Edits to an antibody Fv against an actinomycete helix-turn-helix protein

The target was a helix-turn-helix domain-containing protein from Actinomycetes, possibly a single domain of it. Its binding site combined a helical stretch rich in arginine with neighbouring loops and a patch near the start of the chain.

Target sequence: VFGPLQMLSEYERTALLETVGDLVAYGGTIANIAERTHRHRNTVRRRLRDFTTLTGLDVTSTSDLAVTALALTVEQRRSHSG

Starting Fv, heavy and light variable domains: VH: QVQLQESGPGLVAPSQSLSITCTVSGFSLSDDWVNWVRQPPGKGLEWLGMITYSGNPAYNSALKSRLSISKDNSKSQVFLKMNSLHTDDTARYYCARDGDLGFDYWGQGTTLTVSS VL: DIVLTQSPASLSASVGETVTITCRASGNVGWVLAWYQQKQGKSPQLLVYSTDDLADGVPSRFSGSGSGTQYSLKINSLQPEDFGSYYCQHQRKLPLTFGGGTKLEIK

Predicted complex (target, then binder):
């Protein structure tokens, strides 16, 4: 699911997945997430757009958000398993 | 202030190759995506491809076999190469910054004429 | 690839009129739809991003709307500087595509 993010560096990919994970964890608006994470609104908005464009997953869609949430769980288990 | 400027050969013969350079200032190529767009005379806009801030390109499906996009961050330049030119490739070629969720800054464009 | 179909292809209107240009997508675009204005002989300029957010310096007489596969650009109280061509564009997934354009002419 996140394979297309290989177009980005590891640093950039981690930044995108962090922001997407915040959306999954906290929900709400771009402004709300920016406030909670102490980031500029435009940074959050751009990361979510970049994620959508590269992966084809629209995180404002319930079904795509569910797919995203499951993929993040799998990604976390892969990281901890080594 | 953000600026982009395209430079290219102007006139090229069919079957030859095109190289256009986009020189940017006022932002870093490590921060933003850059897109290439062309417009044939009297026609609409056609997306050609882009390059991510990390240097990985993506291309228009129909033109992918003929296109190559690359950049040099230290020179603030993005490069478009197109092989096997046809007269149908006659167009104005633009580079544009993908900033806040859209192409917010565009170059003036450079005209390519493909003619014998 | 997502295909964007604009209508009408051309439109004549008088200064002071209100016009609406539509953009229909062949698949869901969601929130990532932009509009550009291009005056004769000039580069395109971003008008609207994220479906309904105005770019810096764009007058409030412009407004964007839509969701899913149906999007509109509305121009209230047309001014002489508004005549030109308008393009929609999506960033839903690669490859990016533009609509075919709408030419807005003075009546």
């Amino acid at each position: 699911v996140f394979g297309p993010l290989q177009m980005l560096s590891e640093y950039e990919r981690t930044a995108l997945l962090e922001t997407v994970g915040d959306l999954v964890a906290y929900g709400g608006t771009i402004a709300n997430i920016a406030e909670r994470t102490h980031r500029h609104r435009n940074t959050v908005r751009r990361r979510l757009r970049d994620f959508t464009t590269l992966t084809g997953l629209d995180v404002t869609s319930t079904s795509d958000l569910a797919v995203t949430a499951l993929a993040l769980t799998v990604e976390q288990r892969r990281s901890h398993s080594g | 202030q953000v600026q982009l400027q395209e430079s290219g050969p102007g006139l090229v013969a069919p079957s030859q190759s095109l190289s256009i350079t986009c020189t940017v200032s006022g932002f870093s190529l490590s921060d933003d995506w850059v897109n290439w767009v062309r417009q044939p005379p009297g026609k609409g806009l056609e997306w050609l491809g882009m390059i991510t801030y990390s240097g990985n390109p993506a291309y228009n499906s129909a033109l992918k076999s003929r296109l190559s996009i690359s950049k040099d961050n230290s020179k603030s330049q993005v490069f478009l190469k197109m092989n096997s030119l046809h007269t149908d490739d006659t167009a104005r070629y633009y580079c544009a910054r993908d900033g806040d969720l859209g192409f917010d800054y565009w170059g003036q464009g450079t005209t390519l004429t493909v003619s014998s | 690839d997502i295909v964007l179909t604009q209508s009408p292809a051309s439109l004549s209107a008088s200064v002071g009129e209100t016009v609406t240009i539509t953009c229909r997508a062949s698949g869901n675009v969601g929130w990532v739809l932009a509009w550009y204005q291009q005056k004769q002989g000039k580069s395109p300029q971003l008008l609207v991003y994220s479906t309904d957010d105005l770019a810096d310096g764009v007058p409030s007489r412009f407004s964007g709307s839509g969701s899913g596969t149906q999007y509109s650009l509305k121009i209230n109280s047309l001014q002489p500087e508004d005549f030109g061509s308008y393009y929609c564009q999506h960033q839903r997934k690669l490859p990016l595509t533009f609509g075919g354009g709408t030419k807005l002419e003075i009546k």

Residues were numbered sequentially along each chain, not by an antibody scheme. Binder residues are labelled heavy or light, and unlabelled residues belong to the target. All structures were predicted, and every binding outcome was computed from them rather than measured.

In the starting model, heavy CDR-H2 lay against M7, L8 and E12, and heavy W33 covered D50, T53 and L54. Heavy D32 and heavy D98 formed salt bridges with R46 and R49, respectively. Light W31 rested on L48, R49 and T60, while light CDR-L3 reached R49, T53, G56, D58 and D64. Each mutant was compared with the template, the best design up to that point.

1. The mutant with heavy S54A and heavy D98L was predicted to bind more tightly than the template. In CDR-H2, heavy S54 had hydrogen-bonded to E12 and the M7 backbone; alanine gave up those bonds, stayed against L8 and also met S9. In CDR-H3, leucine replaced the salt bridge to R49 with nonpolar contact, which the long stem of an arginine can accept. Heavy G99 gained a backbone hydrogen bond to R49, and heavy D100 gained contact with N42 and a salt bridge to R46. Heavy L101 withdrew from R45 and R49, and heavy Y53 from R46. Resettling of CDR-H3 may have underlain the gain, but neither edit could be credited alone. Both were carried forward.

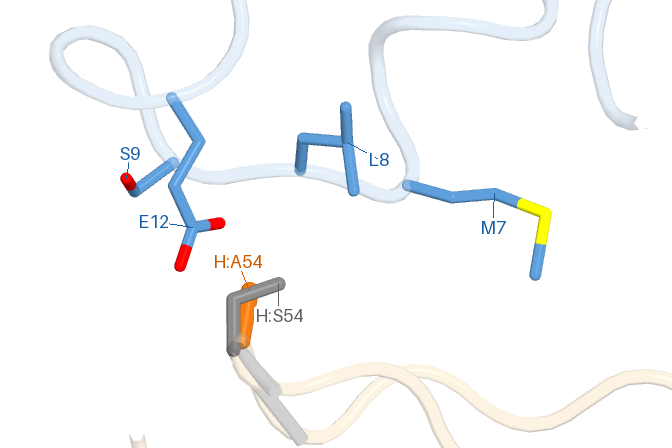
Heavy S54A beside M7, L8, S9 and E12, with the old side chain gray, the new one orange and target residues blue. These views use one predicted model apiece and draw its polar contacts as dashes; only those that persist from model to model count as bonds in the text.

2. With heavy S30H, heavy L101E and light N28G, predicted affinity stayed about the same. Heavy position 30 in CDR-H1 only grazed E12 as either residue, and light position 28 in CDR-L1 made no lasting contact. Heavy L101 in CDR-H3 had brushed N42, R45 and R49; glutamate brushed only R49 and formed no salt bridge. Heavy A54 lost contact with S9. The edited positions appeared too peripheral to matter much, and the template was retained.

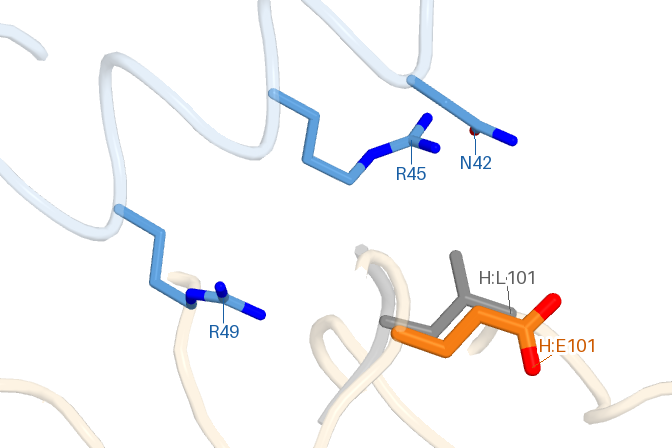
Heavy L101E with N42, R45 and R49.

3. The binder bearing light D53N and light L94Q was expected to hold the target far less well than the template. Light D53 in CDR-L2 had formed a salt bridge with R45. Light L94 in CDR-L3 had lain against T53, their backbones joined by a hydrogen bond. The mutant could not be placed reliably on the target, so its contacts were unknown. Removing the charge or making the leucine polar could each have been responsible. Both edits were discarded.

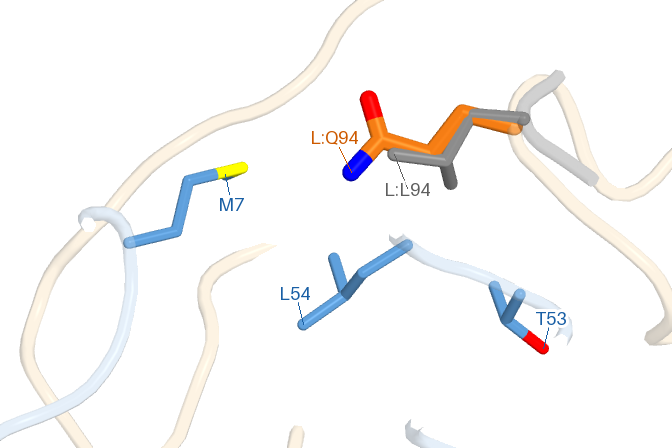
Light L94Q, overlaid on the earlier design's pose, with M7, T53 and L54.

4. Heavy Y53T raised the computed affinity. This CDR-H2 tyrosine had leaned on L8 and E12 and hydrogen-bonded to D50, whereas threonine hydrogen-bonded to E12. Heavy W33 gained contact with L8 and left T53, and heavy T52 left L8. The short hydroxyl side chain probably suited the E12 carboxylate, and removing the ring may have let the tryptophan reach the hydrophobic L8. This mutant became the template.

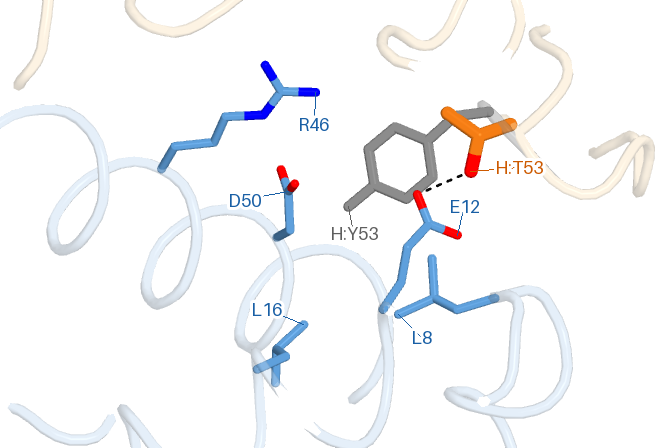
Heavy Y53T with L8, E12, L16, R46 and D50.

5. For light K93Q, modelled binding held roughly steady. The CDR-L3 lysine had only skimmed T52, T53 and G56, and glutamine skimmed the threonines alone. The positive charge had no acidic partner there, which probably explained why removing it mattered little. The edit was not adopted at this step.

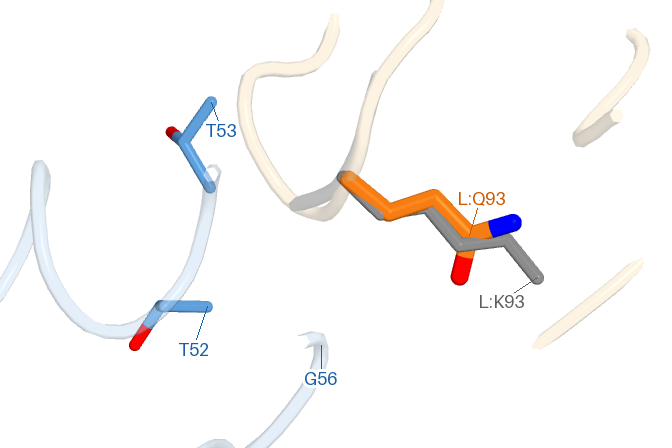
Light K93Q with T52, T53 and G56.

6. The light D53E mutant was predicted to bind about as well as the template. In this template the CDR-L2 aspartate was only marginally in contact with R45, while the longer glutamate formed salt bridges with R41 and R45. Hydrogen bonds also appeared from light W31 to D58 and from light S50 to R45. These additions brought no clear benefit, perhaps because charge pairs at an interface's rim compete with water. The template was unchanged.

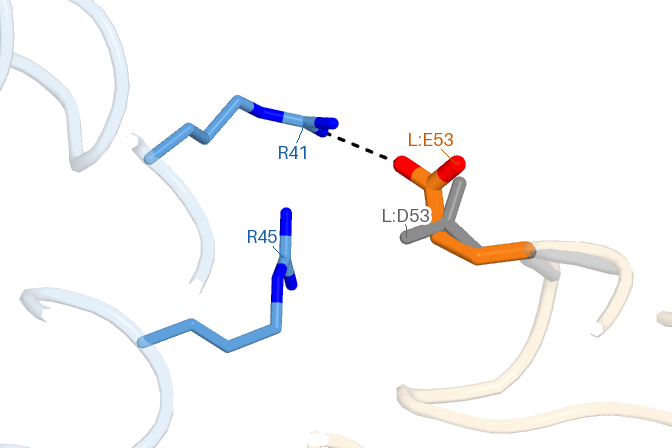
Light D53E with R41 and R45.

7. Predicted affinity with heavy D32I and light S50Y was essentially level. Isoleucine in CDR-H1 lost the salt bridge to R46 and found no other steady partner. In CDR-L2, where serine had scarcely reached R45, tyrosine lay against R45 and R49 and hydrogen-bonded to R49, while light Y49 lost its contact with R45. A loss and a gain may have cancelled, or both may have been small. Neither edit was kept.

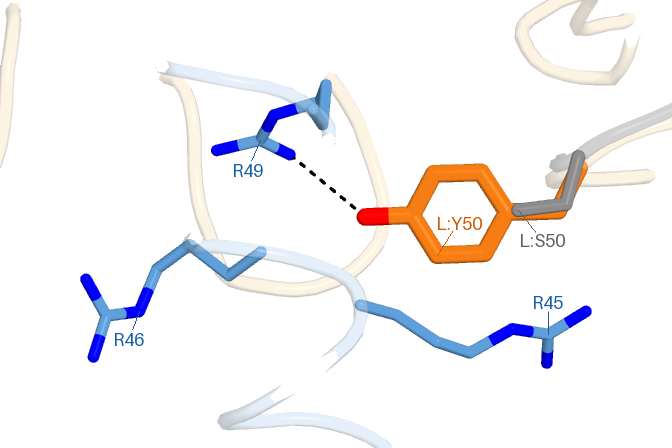
Light S50Y with R45, R46 and R49.

8. The binder bearing heavy S30N was expected to hold the target about as well as the template. Neither serine nor asparagine at this CDR-H1 position made sustained contact, consistent with a residue outside the working interface. Serine was retained.

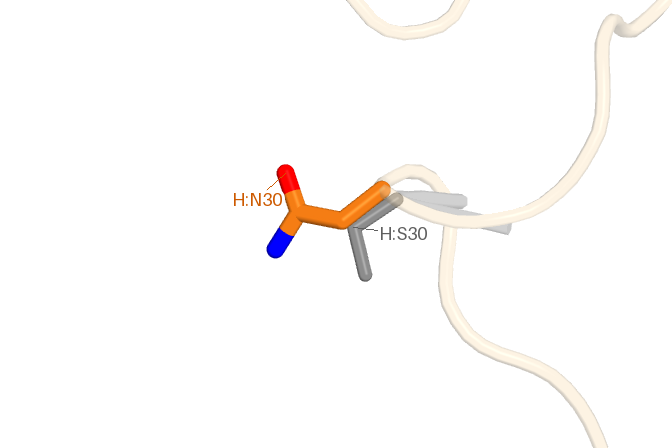
Heavy S30N, with no target residue near enough to be drawn.

9. Heavy L101F left the computed affinity about where it was. Leucine had lightly touched N42, R45 and R49, and phenylalanine settled against N42 alone. A ring on that small polar side chain probably buried little hydrophobic surface. As with glutamate in mutant 2, this CDR-H3 position seemed permissive, and the template stood.

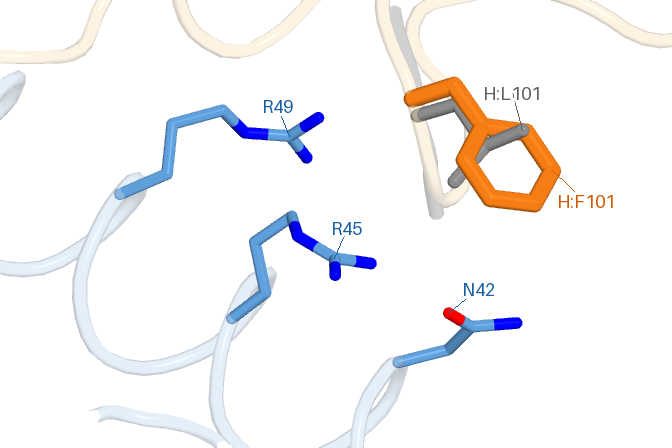
Heavy L101F with N42, R45 and R49.

10. For heavy D100P, light Q91E and light K93Q together, modelled binding improved over the template. Heavy D100 in CDR-H3 had made a salt bridge to R46 and a backbone hydrogen bond to R49. Proline instead lay against N42 and R46, its backbone bonding to R45, and may have stiffened the loop. In CDR-L3, light E91 kept the glutamine's contact with R49 and backbone bond to T53, and added a salt bridge to R49. Light Q93 remained marginal. Light W31 lost contact with I30, and light V32 with R49. Since light K93Q had been neutral alone, the proline, the glutamate or both were the likelier source of the gain. All three edits entered the template.

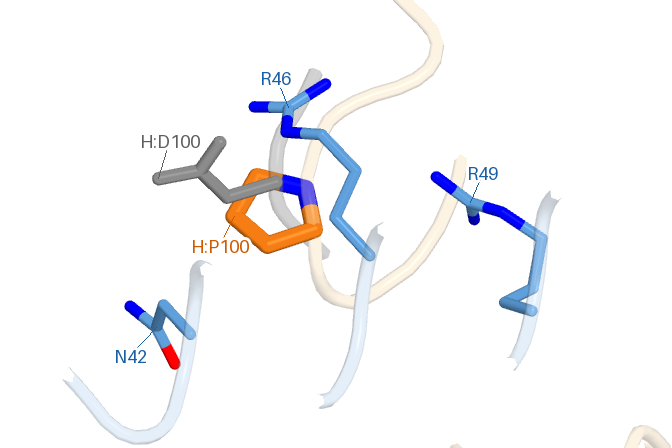
Heavy D100P with N42, R46 and R49.

11. The heavy G99D mutant was predicted to bind far less tightly than the template. The backbone hydrogen bond from this CDR-H3 position to R49 persisted, so the contacts did not explain the drop. Glycine may have allowed a tight fit or a backbone shape unavailable to aspartate, even with arginines nearby to complement the charge. The edit was rejected.

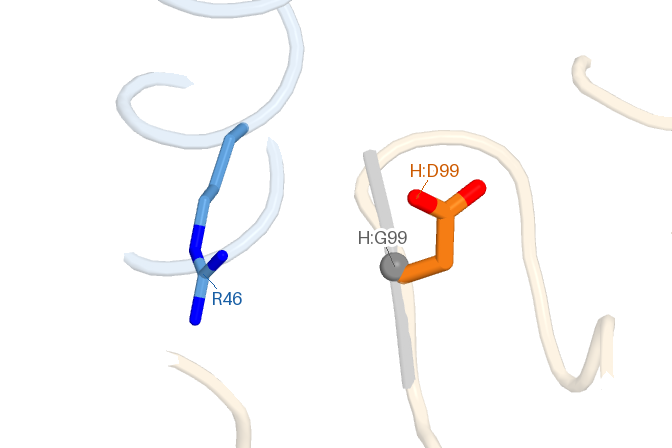
Heavy G99D with R46.

12. With heavy A58V and light W31P, predicted affinity went down. Heavy position 58 in CDR-H2 only grazed M7 before and after. Light W31 in CDR-L1 had spread across R45, L48, R49 and T60, whereas proline merely brushed D58 and T60. Loss of the broad indole surface was the likelier cause, although it was not tested separately. The template was retained.

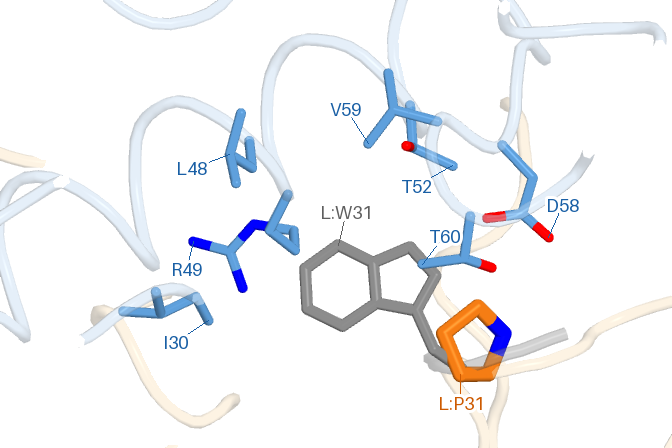
Light W31P with I30, L48, R49, T52, D58, V59 and T60.

13. The binder bearing heavy S30K, heavy P100L and light Y49L was expected to hold the target far less well than the template. Heavy K30, like serine, hardly reached E12. Heavy L100 still met N42 and R46 but lacked the proline's backbone bond to R45. The framework residue light Y49 had rested on R45, and leucine made no stable contact. New contact between heavy T53 and E12 and a salt bridge from light D53 to R45 did not compensate. Given the earlier tolerance of heavy position 30, the two leucines were the more plausible causes. None of the edits was kept.

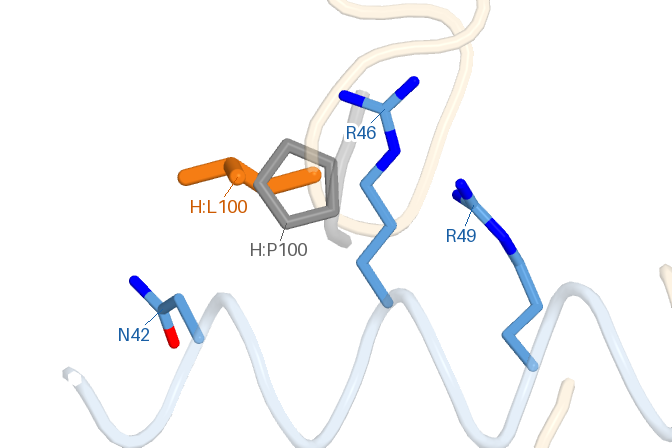
Heavy P100L with N42, R46 and R49.

14. Heavy D32E kept the computed affinity about the same. Glutamate preserved the salt bridge from CDR-H1 to R46, suggesting that the flexible arginine could accommodate either length of acid. Aspartate stayed in the template.

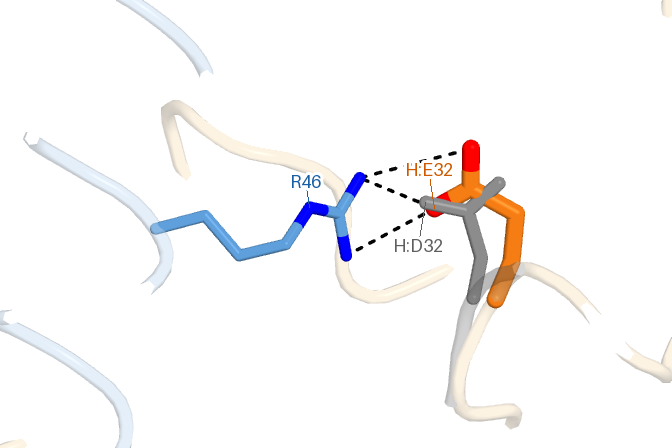
Heavy D32E with R46.

15. For heavy W33V and light W31Y, modelled binding deteriorated sharply. Heavy W33 in CDR-H1 had covered L8, D50 and L54, and valine reached none of them consistently. Light Y31 gave up the tryptophan's contacts with R45 and R49, lying instead on T52, D58, V59 and T60 and hydrogen-bonding to T52 and the L48 backbone. The vacated space at heavy position 33 was a plausible cause, but the shifted light-chain ring could also have contributed. Both edits were discarded.

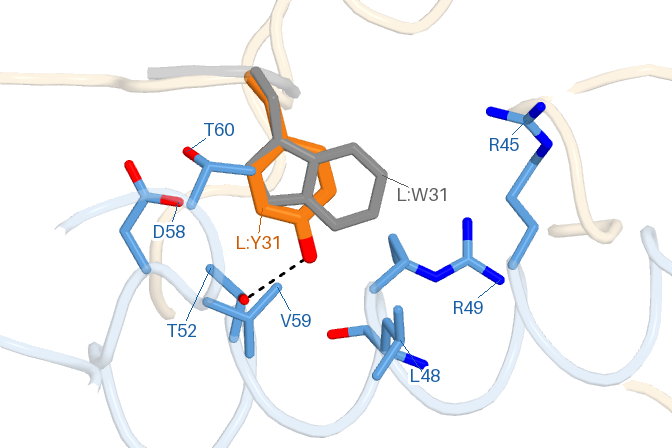
Light W31Y with R45, L48, R49, T52, D58, V59 and T60.

The best design overall was mutant 10, carrying heavy Y53T, S54A, D98L and D100P with light Q91E and K93Q. It was predicted to bind far better than the starting Fv, and its interface was modelled with confidence.

Final sequence: VH: QVQLQESGPGLVAPSQSLSITCTVSGFSLSDDWVNWVRQPPGKGLEWLGMITTAGNPAYNSALKSRLSISKDNSKSQVFLKMNSLHTDDTARYYCARLGPLGFDYWGQGTTLTVSS VL: DIVLTQSPASLSASVGETVTITCRASGNVGWVLAWYQQKQGKSPQLLVYSTDDLADGVPSRFSGSGSGTQYSLKINSLQPEDFGSYYCQHERQLPLTFGGGTKLEIK

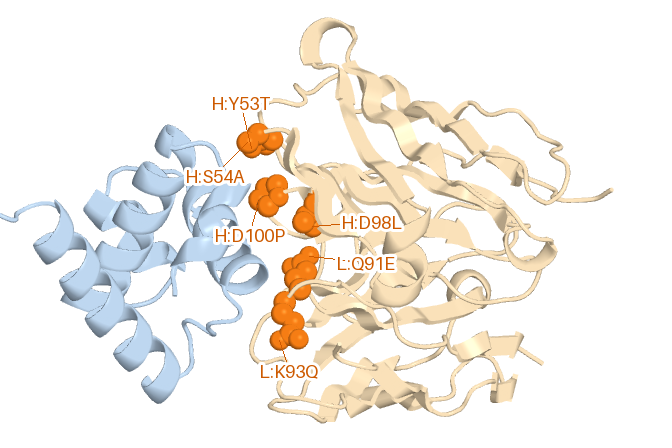
The final complex, with the target pale blue, the binder pale orange and side chains that differ from the start as orange spheres.

The predictions favored a binder that enclosed R45, R46 and R49 with nonpolar surface, backbone hydrogen bonds and well-placed acids. That meant leucine, glycine and proline at heavy 98 to 100, glutamate at light 91 facing R49, and tyrosine at light 49 against R45. Either acid served at heavy 32 opposite R46. Tryptophans at heavy 33 and light 31 covered the patches around L8 and L54 and around L48 and T60. Near L8 and E12, the models preferred a small hydroxyl side chain at heavy 53 and accepted alanine at heavy 54. Light L94 on T53 and light R92 paired with D64 completed the interface. Several of these preferences rested on combined edits, and light R92 was never varied.

Heavy 30 and 101 and light 28 and 93 tolerated the changes tried, and extra salt bridges at the rim offered no predicted gain. The clearest edit to avoid was aspartate in place of heavy G99. The predictions also disfavored combinations that shrank the tryptophans, put leucine at heavy 100 and light 49, or neutralized light D53 while making light L94 polar.